The target was spore germination protein B3 from Pelotomaculum propionicicum.

Target sequence: MSIDITRSSTEVEPQYDGDSVWFNVNIDLEGDLLEQQSAENILEREVRKAIEEKIAGEVEEKVGIALEKAQREYGVDVFDFGVAFHQKYPGEWKELKGHWDEVFSNAEVNLTVEAHLRRSGLQGRRTAEK

Starting nanobody, numbered sequentially along the chain: QVQLQESGGGLVQPGGSLRLSCAASGSTSSITQSGWYRQAPGKQREQVATIRSSGRTNYADSVKGRFTISRDNAKNTVYLQMNSLKPEDTAVYYCNAFVPKGPGINTSSWGQGTQVTVSS

Computed backbone of the complex, before any changes:
């Protein structure tokens, strides 16, 4: 498996309904499939999707372990989800900030990890975009 | 552990309606949230509508008043009723479902997508 990860981004979207706090965490990975791919266009797409799912699954598992440790072992918002909450809900933050680590530790997290791999058809363009 | 299959896409004229279905199988009783997302060519996938197990819904501003998400628990199926369709709604529509992975952590499964084309 020859893969060059070119970009990684994380979005934390807090949600609050007046009773419960939860977070939608979206991780997007972008990369290029390097020369080593064989097969027809249809087979390439299916193989690419399988590789994308495998990468996303591995990252999802590692991130899930880190979140569980922060919420269950440490009980501390080490990822600064509170910054995102404060930005979106500044009034409600005043009420929750005094016990934010407890709010963070009890919040549900909806974790989505996606990987998107491009075929390396235009090598010069990839270099220019970095 | 949860498998999703979309259906109901197709070609429709502007102003028309379509109803998308997302049938879930596997460990469906553990689903905490379902949703519909869409991706037009050259654009990033965007959230269209979500429904939590509590029944609480959320919609993108661009579809409020035109689209309705609903769930039939007996059929393990989530629907997206799309009314007053516009060419801008043309996209591949995906459903997803979140299930518990660990304490307080939910991860998603995705369907394969169904094409919706709004064109004269």
């Amino acid at each position: 498996m020859s893969i060059d990860i070119t970009r990684s981004s994380t979005e934390v979207e807090p949600q609050y309904d007046g009773d419960s706090v939860w977070f939608n965490v979206n991780i997007d990975l972008e990369g290029d499939l390097l020369e080593q791919q064989s097969a027809e266009n249809i087979l390439e797409r299916e193989v690419r999707k399988a590789i994308e799912e495998k990468i996303a699954g591995e990252v999802e598992e590692k991130v899930g372990i880190a979140l569980e440790k922060a919420q269950r072992e440490y009980g501390v918002d080490v990822f600064d989800f509170g910054v995102a909450f404060h930005q979106k809900y500044p009034g409600e933050w005043k009420e929750l900030k005094g016990h934010w680590d407890e709010v963070f530790s009890n919040a549900e997290v909806n974790l989505t990890v996606e990987a998107h791999l491009r075929r390396s058809g235009l090598q010069g363009r990839r270099t220019a975009e970095k | 552990q949860v498998q999703l299959q979309e259906s109901g896409g197709g070609l429709v004229q502007p102003g028309g309606s379509l109803r998308l279905s997302c049938a879930a199988s596997g460990s469906t009783s553990s689903i905490t949230q379902s949703g519909w997302y869409r991706q037009a060519p050259g654009k990033q996938r965007e959230q269209v509508a979500t429904i939590r197990s509590s029944g609480r819904t959320n919609y993108a501003d661009s579809v409020k008043g035109r689209f309705t998400i609903s769930r039939d628990n007996a059929k393990n199926t989530v629907y997206l009723q799309m009314n007053s369709l516009k060419p801008e709604d043309t996209a591949v529509y995906y459903c997803n479902a979140f299930v518990p992975k660990g304490p307080g952590i939910n991860t998603s499964s995705w369907g394969q997508g169904t094409q919706v084309t709004v064109s004269s």

Binding was never measured, and every structure and outcome here was a computed prediction.

## Mutant 1: I105R+S108L

The CDR3 pair I105R+S108L was predicted to be highly damaging relative to the starting nanobody, which remained the working design. Binder I105 had rested against target G64, L67 and E68 on a helix, while S108 had grazed target L111 and T112. The mutant could not be placed reliably. A charge in a largely nonpolar site or extra bulk at 108 could have been responsible.

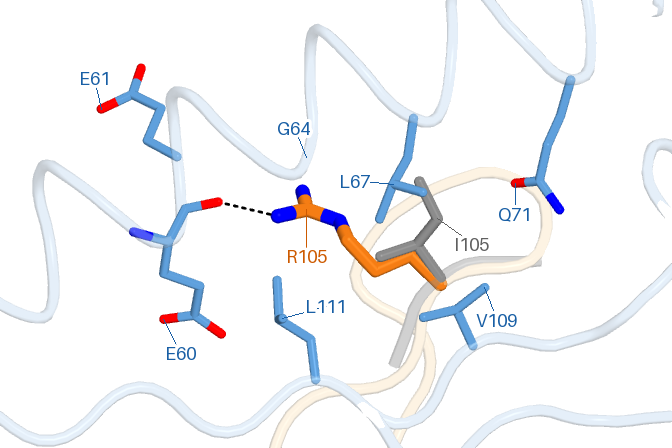
I105R is shown with the old side chain in gray, the new one in orange, and target residues including G64, L67 and V109 in blue. The close-ups each come from a single predicted structure, whose polar contacts are dashed; the discussion ignores those that don't recur across predictions.

## Mutant 2: S108K

S108K alone was expected to hurt severely and was discarded. The serine's light contact with target L111 and T112 gave way to a complex with no dependable binding geometry. A long, charged side chain may fit poorly beside this target strand, even though the original residue contributed little.

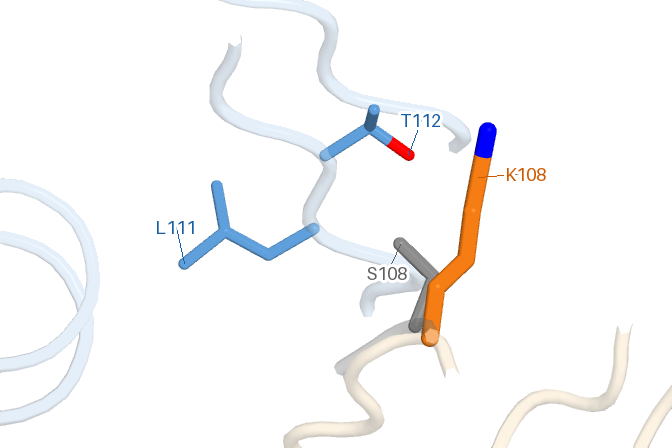
S108K is shown beside target L111 and T112.

## Mutant 3: S108A

S108A was predicted to be beneficial and entered the working design. Alanine only brushed target L111, where serine had brushed both L111 and T112, so the contacts did not explain the gain. A small nonpolar group may simply suit the neighborhood of the leucine better than a hydroxyl.

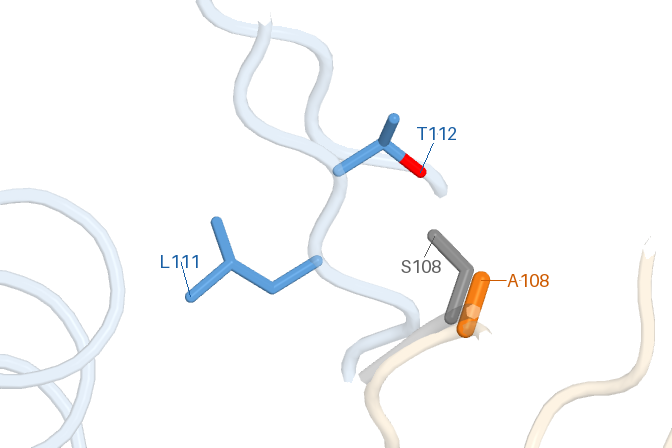
S108A is drawn with target L111 and T112.

## Mutant 4: G104A

The prediction for G104A in CDR3 was neutral, and glycine stayed. Alanine preserved the backbone hydrogen bond with target V109. Nearby, binder I105 shifted from target G64 and E68 toward V109 and L111, and binder P103 lost its backbone hydrogen bond to target R72. There appeared to be room for a methyl group, with gains and losses roughly cancelling.

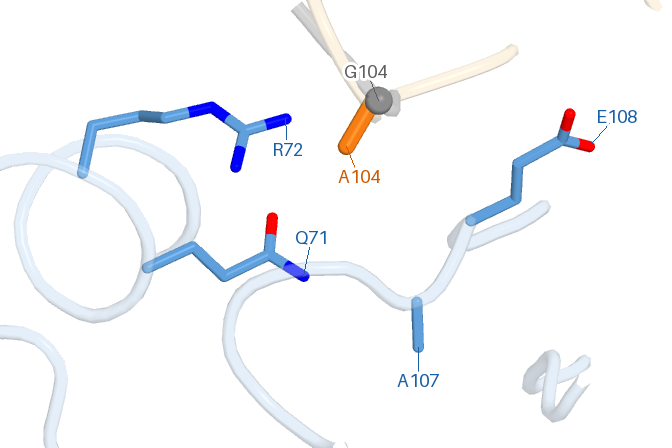
G104A appears among target Q71, R72, A107 and E108.

## Mutant 5: F98W

F98W in CDR3 was predicted to be strongly deleterious and was dropped. Tryptophan kept phenylalanine's packing against target N110 and also reached L111. However, binder Q33 lost its hydrogen bond to target N110, and binder W110 lost contact with target T112. The larger ring probably disturbed its neighbors more than its added surface could repay.

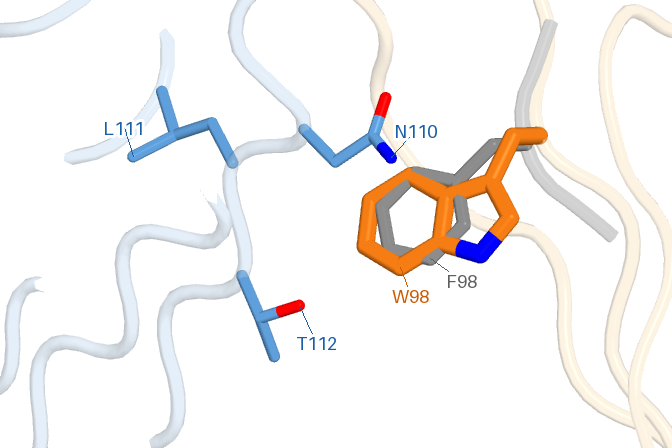
F98W is shown with target N110, L111 and T112.

## Mutant 6: P103Y

P103Y was expected to reduce affinity, so proline was retained. This CDR3 proline had lain against target E68 and made a backbone hydrogen bond to R72. Tyrosine covered target G64, I65 and E68 without that bond, while binder I105 traded target E68 for V109 and L111. The bulky ring may have pulled the loop into a less favorable arrangement.

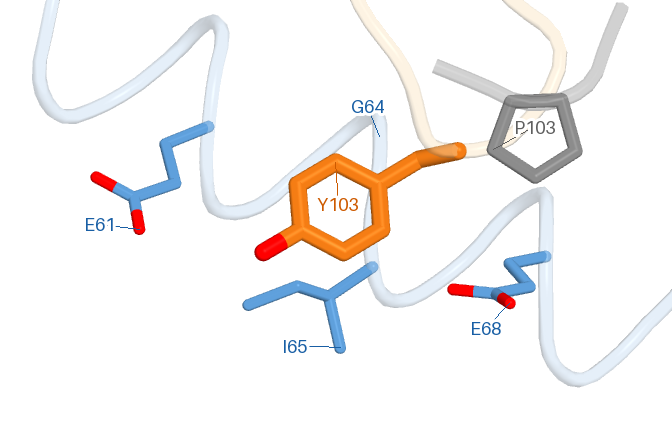
P103Y is shown near target E61, G64, I65 and E68, with the old binder laid onto the new pose.

## Mutant 7: P103A+I105V

Together, P103A+I105V were predicted to be tolerated, with no clear gain, and were not kept. Alanine touched target R72, giving up proline's E68 contact and backbone hydrogen bond. Valine held target L67 and exchanged G64 and E68 for L111, while binder W110 lost target T112. Smaller nonpolar residues seemed acceptable here, at least in combination, so proline was not indispensable.

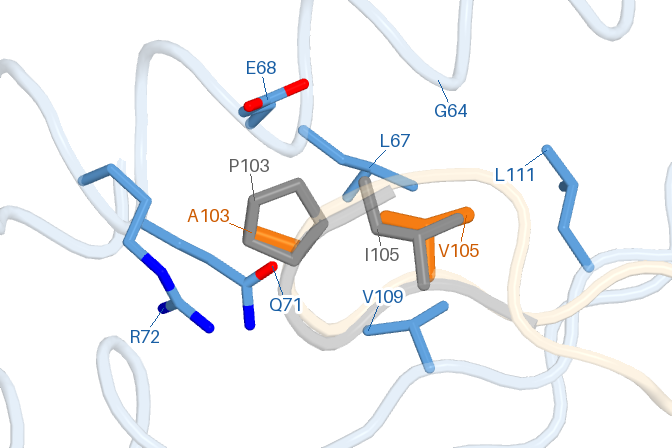
P103A+I105V is drawn with target residues including L67, E68, R72 and L111.

## Mutant 8: Q33T

In CDR1, Q33T was predicted to be deleterious and was set aside. Glutamine had formed a hydrogen bond to target N110, which threonine scarcely reached. Both side chains are polar, but the shorter, branched threonine probably could not span the gap to the target strand.

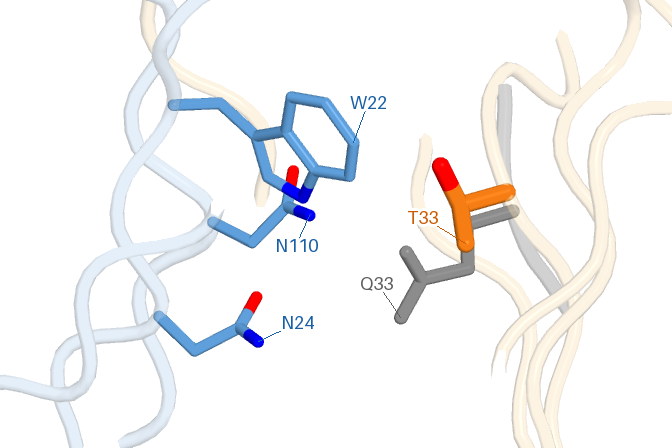
Q33T appears with target W22, N24 and N110.

## Mutant 9: F98H

F98H was expected to hurt, and phenylalanine stayed. Histidine still lay against target N110 and added hydrogen bonds to T112 and the L111 backbone. Binder Q33 and Q44 gained hydrogen bonds to target N24 and S9, respectively, and binder W110 met target E114. These gains did not explain the result. One possibility is that burying a more polar ring cost more than its bonds returned.

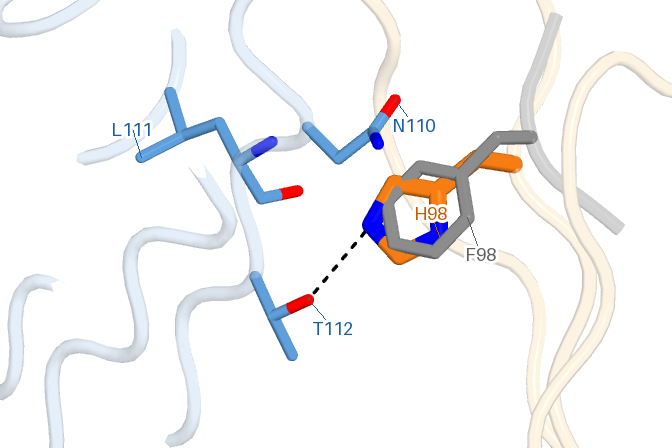
F98H is drawn beside target N110, L111 and T112.

## Mutant 10: R52E+N106F

R52E+N106F was predicted to be severely damaging and was rejected. In CDR2, R52 had leaned on target W22. In CDR3, binder N106 had hydrogen-bonded to target E108 and N110 and paired its backbone with V109 and L111. No trustworthy pose emerged for the mutant. Phenylalanine cannot make asparagine's side-chain bonds, and glutamate might repel target E108, but the two effects were not separated.

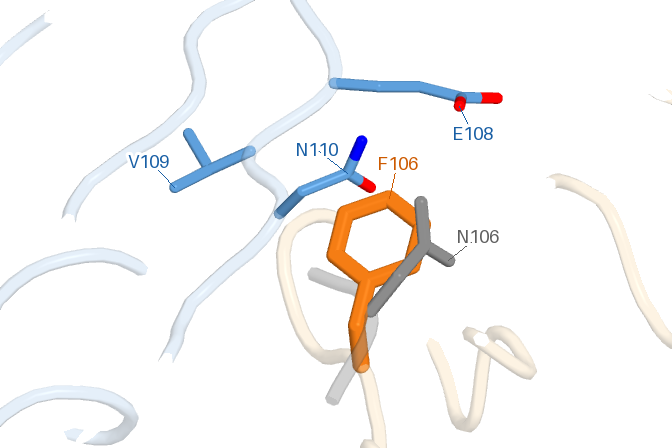
Binder N106F is shown with target E108, V109 and N110, the mutant laid onto the earlier design's pose.

## Mutant 11: R52Y+F98Y

A large drop in affinity was expected from R52Y+F98Y, and neither mutation was adopted. Tyrosine 52 retained the contact with target W22, while tyrosine 98 retained target N110 and added a hydrogen bond to T112. The contacts offered no clear cause. Either the lost charge at 52 or the added hydroxyl at 98 could have mattered.

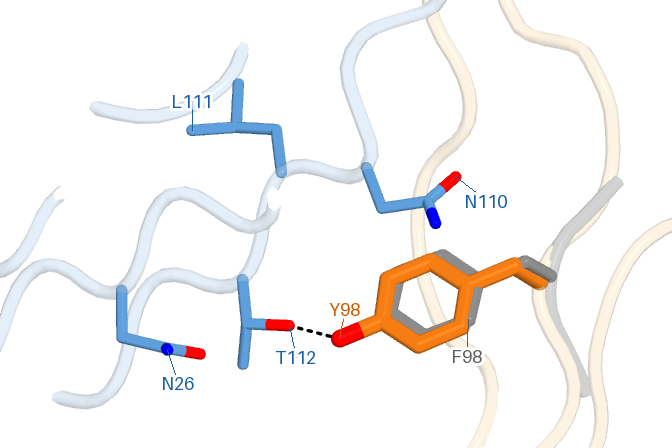
F98Y appears with target N26, N110, L111 and T112.

## Mutant 12: G102L+G104L

G102L+G104L was predicted to be advantageous, and both CDR3 leucines joined the working design. Position 102, previously without a stable contact, now covered target G64, I65 and E68. L104 kept the backbone bond with target V109 and added packing against target Q71, N106, A107 and E108. Binder I105 moved from target G64 and E68 to V109, and P103 lost its hydrogen bond to target R72. The leucines plausibly filled surface the glycines had left open, though neither could be credited alone.

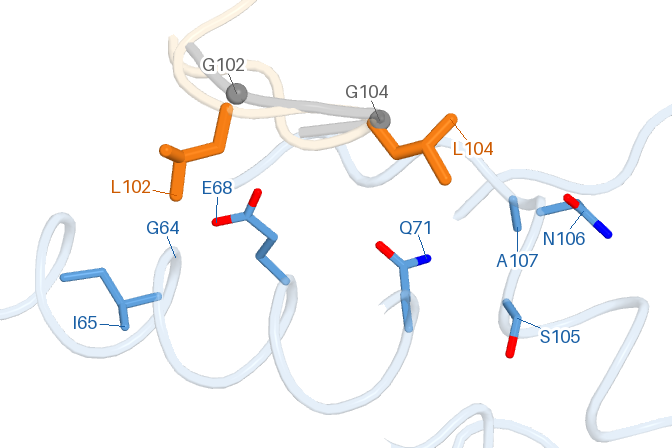
G102L+G104L is shown against target G64, I65, E68, Q71, S105, N106 and A107.

## Mutant 13: T107V

T107V in CDR3 was predicted to be neutral and was not carried forward. Valine sat against target E60 just as threonine had. The two have nearly the same shape, which suggested that this contact depended little on the hydroxyl.

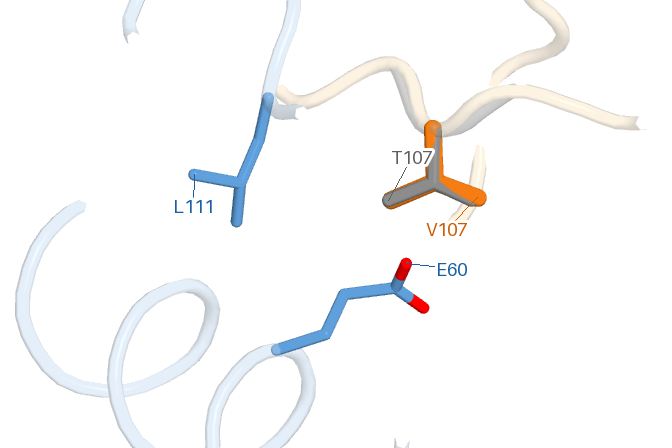
T107V is drawn with target E60 and L111.

## Mutant 14: R52L+P103V

R52L+P103V was expected to reduce affinity sharply and was discarded. In the working design, R52 touched target W22 and formed a salt bridge with target E108, while P103 lay against target E68 and R72. The mutant had no reliable placement. Losing the arginine was a plausible cause, but a branched valine could also have distorted CDR3.

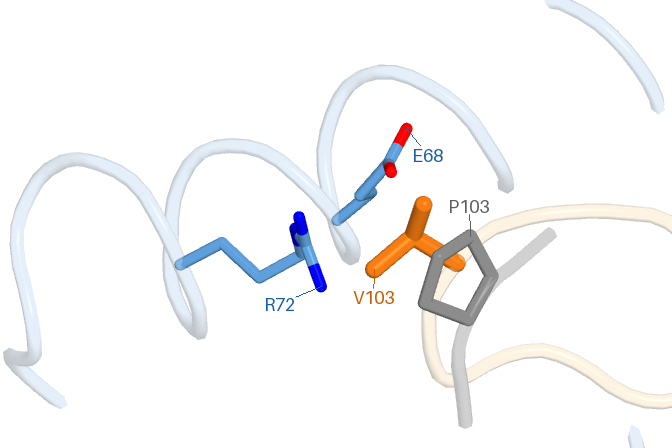
P103V is shown near target E68 and R72, with the mutant superimposed on the earlier design's pose.

## Mutant 15: Q33E

The prediction for Q33E was strongly deleterious, so glutamine remained. It had hydrogen-bonded to target N110, whereas the glutamate mutant could not be positioned with confidence. Glutamate has similar reach but carries a charge and lacks the amide's hydrogen-bond donor. Taken with Q33T, this suggested a need for both length and a neutral amide.

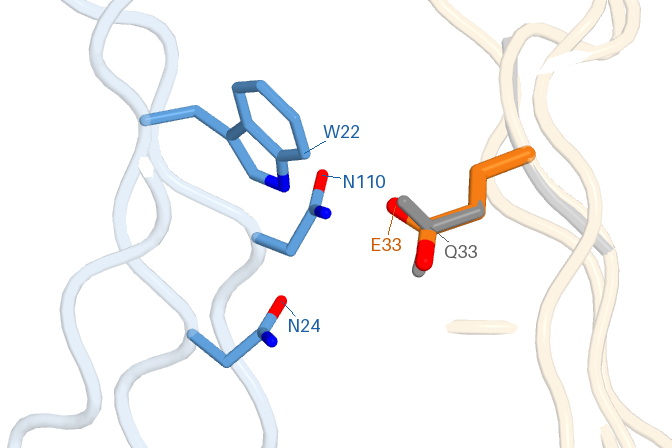
Q33E is shown with target W22, N24 and N110, the mutant overlaid on the earlier design's pose.

## Mutant 16: R56T

R56T in CDR2 was expected to enhance affinity and became part of the working design. Arginine had rested on target D17, although their salt bridge in the starting complex was no longer evident. Threonine only skimmed target D17 and W22, so no new interaction accounted for the gain. Removing a long, flexible side chain that contributed little may have lowered the cost of association.

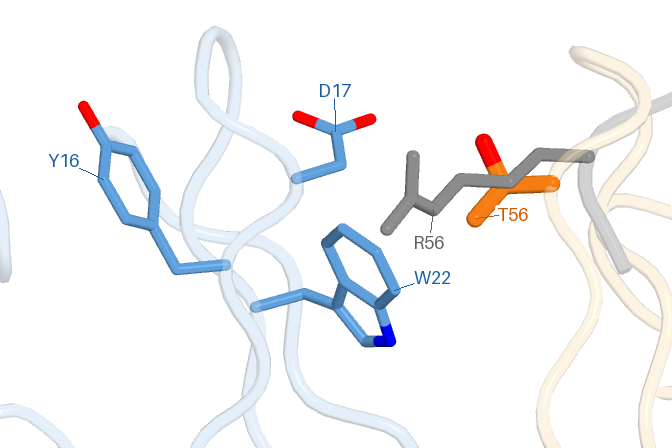
R56T appears beside target Y16, D17 and W22.

## Mutant 17: N106Y

Binder N106Y was predicted to be highly damaging and was rejected. Asparagine had bonded to target E108 and N110 while its backbone paired with V109 and L111, and tyrosine left no credible pose. As a single mutation, this implicated the position more directly than mutant 10 had. An aromatic ring probably could not fit within that close hydrogen-bond network.

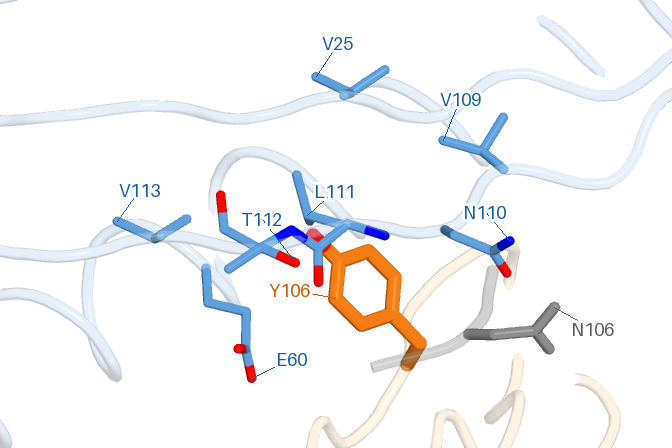
Binder N106Y is drawn with target residues including V109, N110 and L111, the mutant laid onto the earlier design's pose.

## Mutant 18: R52S+L104Y

R52S+L104Y was expected to hurt and was not kept. Serine still touched target W22. Tyrosine preserved most of leucine's contacts but exchanged target Q71 for R72, which binder P103 no longer touched. Binder Q33 gained hydrogen bonds to target W22 and N24, and T56 settled against W22. The cost could have come from losing the arginine or from tyrosine displacing P103.

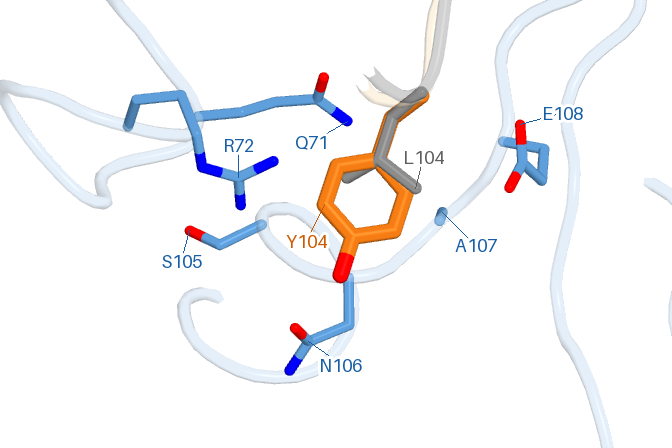
L104Y is shown among target Q71, R72, S105, N106, A107 and E108.

## The final design

The best design carried R56T+G102L+G104L+S108A. It was predicted to be far better than the starting nanobody, and its interface was modelled with confidence.

Final sequence: QVQLQESGGGLVQPGGSLRLSCAASGSTSSITQSGWYRQAPGKQREQVATIRSSGTTNYADSVKGRFTISRDNAKNTVYLQMNSLKPEDTAVYYCNAFVPKLPLINTASWGQGTQVTVSS

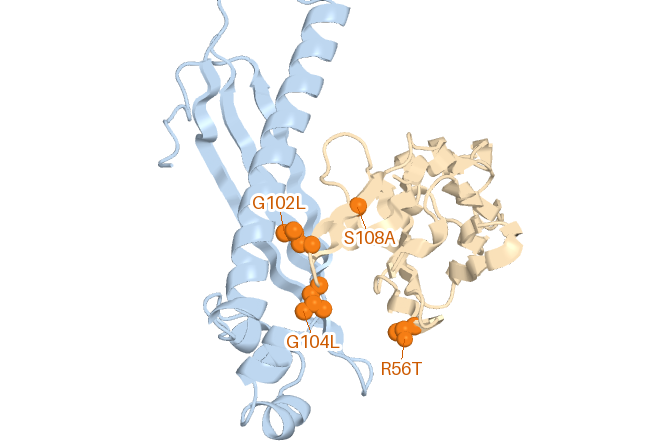
The whole final complex is shown with the target in pale blue, the binder in pale orange, and side chains that differ from the start as orange spheres.

The predictions favored a CDR3 that paired its backbone with target V109 and L111 through binder positions 104 and 106. Asparagine at 106, phenylalanine at 98 and glutamine at 33 converged on target N110, and every mutant that replaced one of them fared worse. Framework R45 kept a salt bridge with target E114 but was never varied.

Around that core, the predictions favored aliphatic packing: leucines together at 102 and 104 against the target helix and neighboring loop, and isoleucine at 105 against target L67. Alanine at 103 with valine at 105 was tolerated, as was valine at 107. Alanine was preferred at 108 and threonine at 56. Arginine at 52, beside target W22, looked worth keeping, although it was only replaced alongside other mutations.

The predictions disfavored aromatics at binder 103 and 106, lysine at 108, a shorter or acidic residue at 33, and larger or more polar rings at 98, even when those rings added contacts.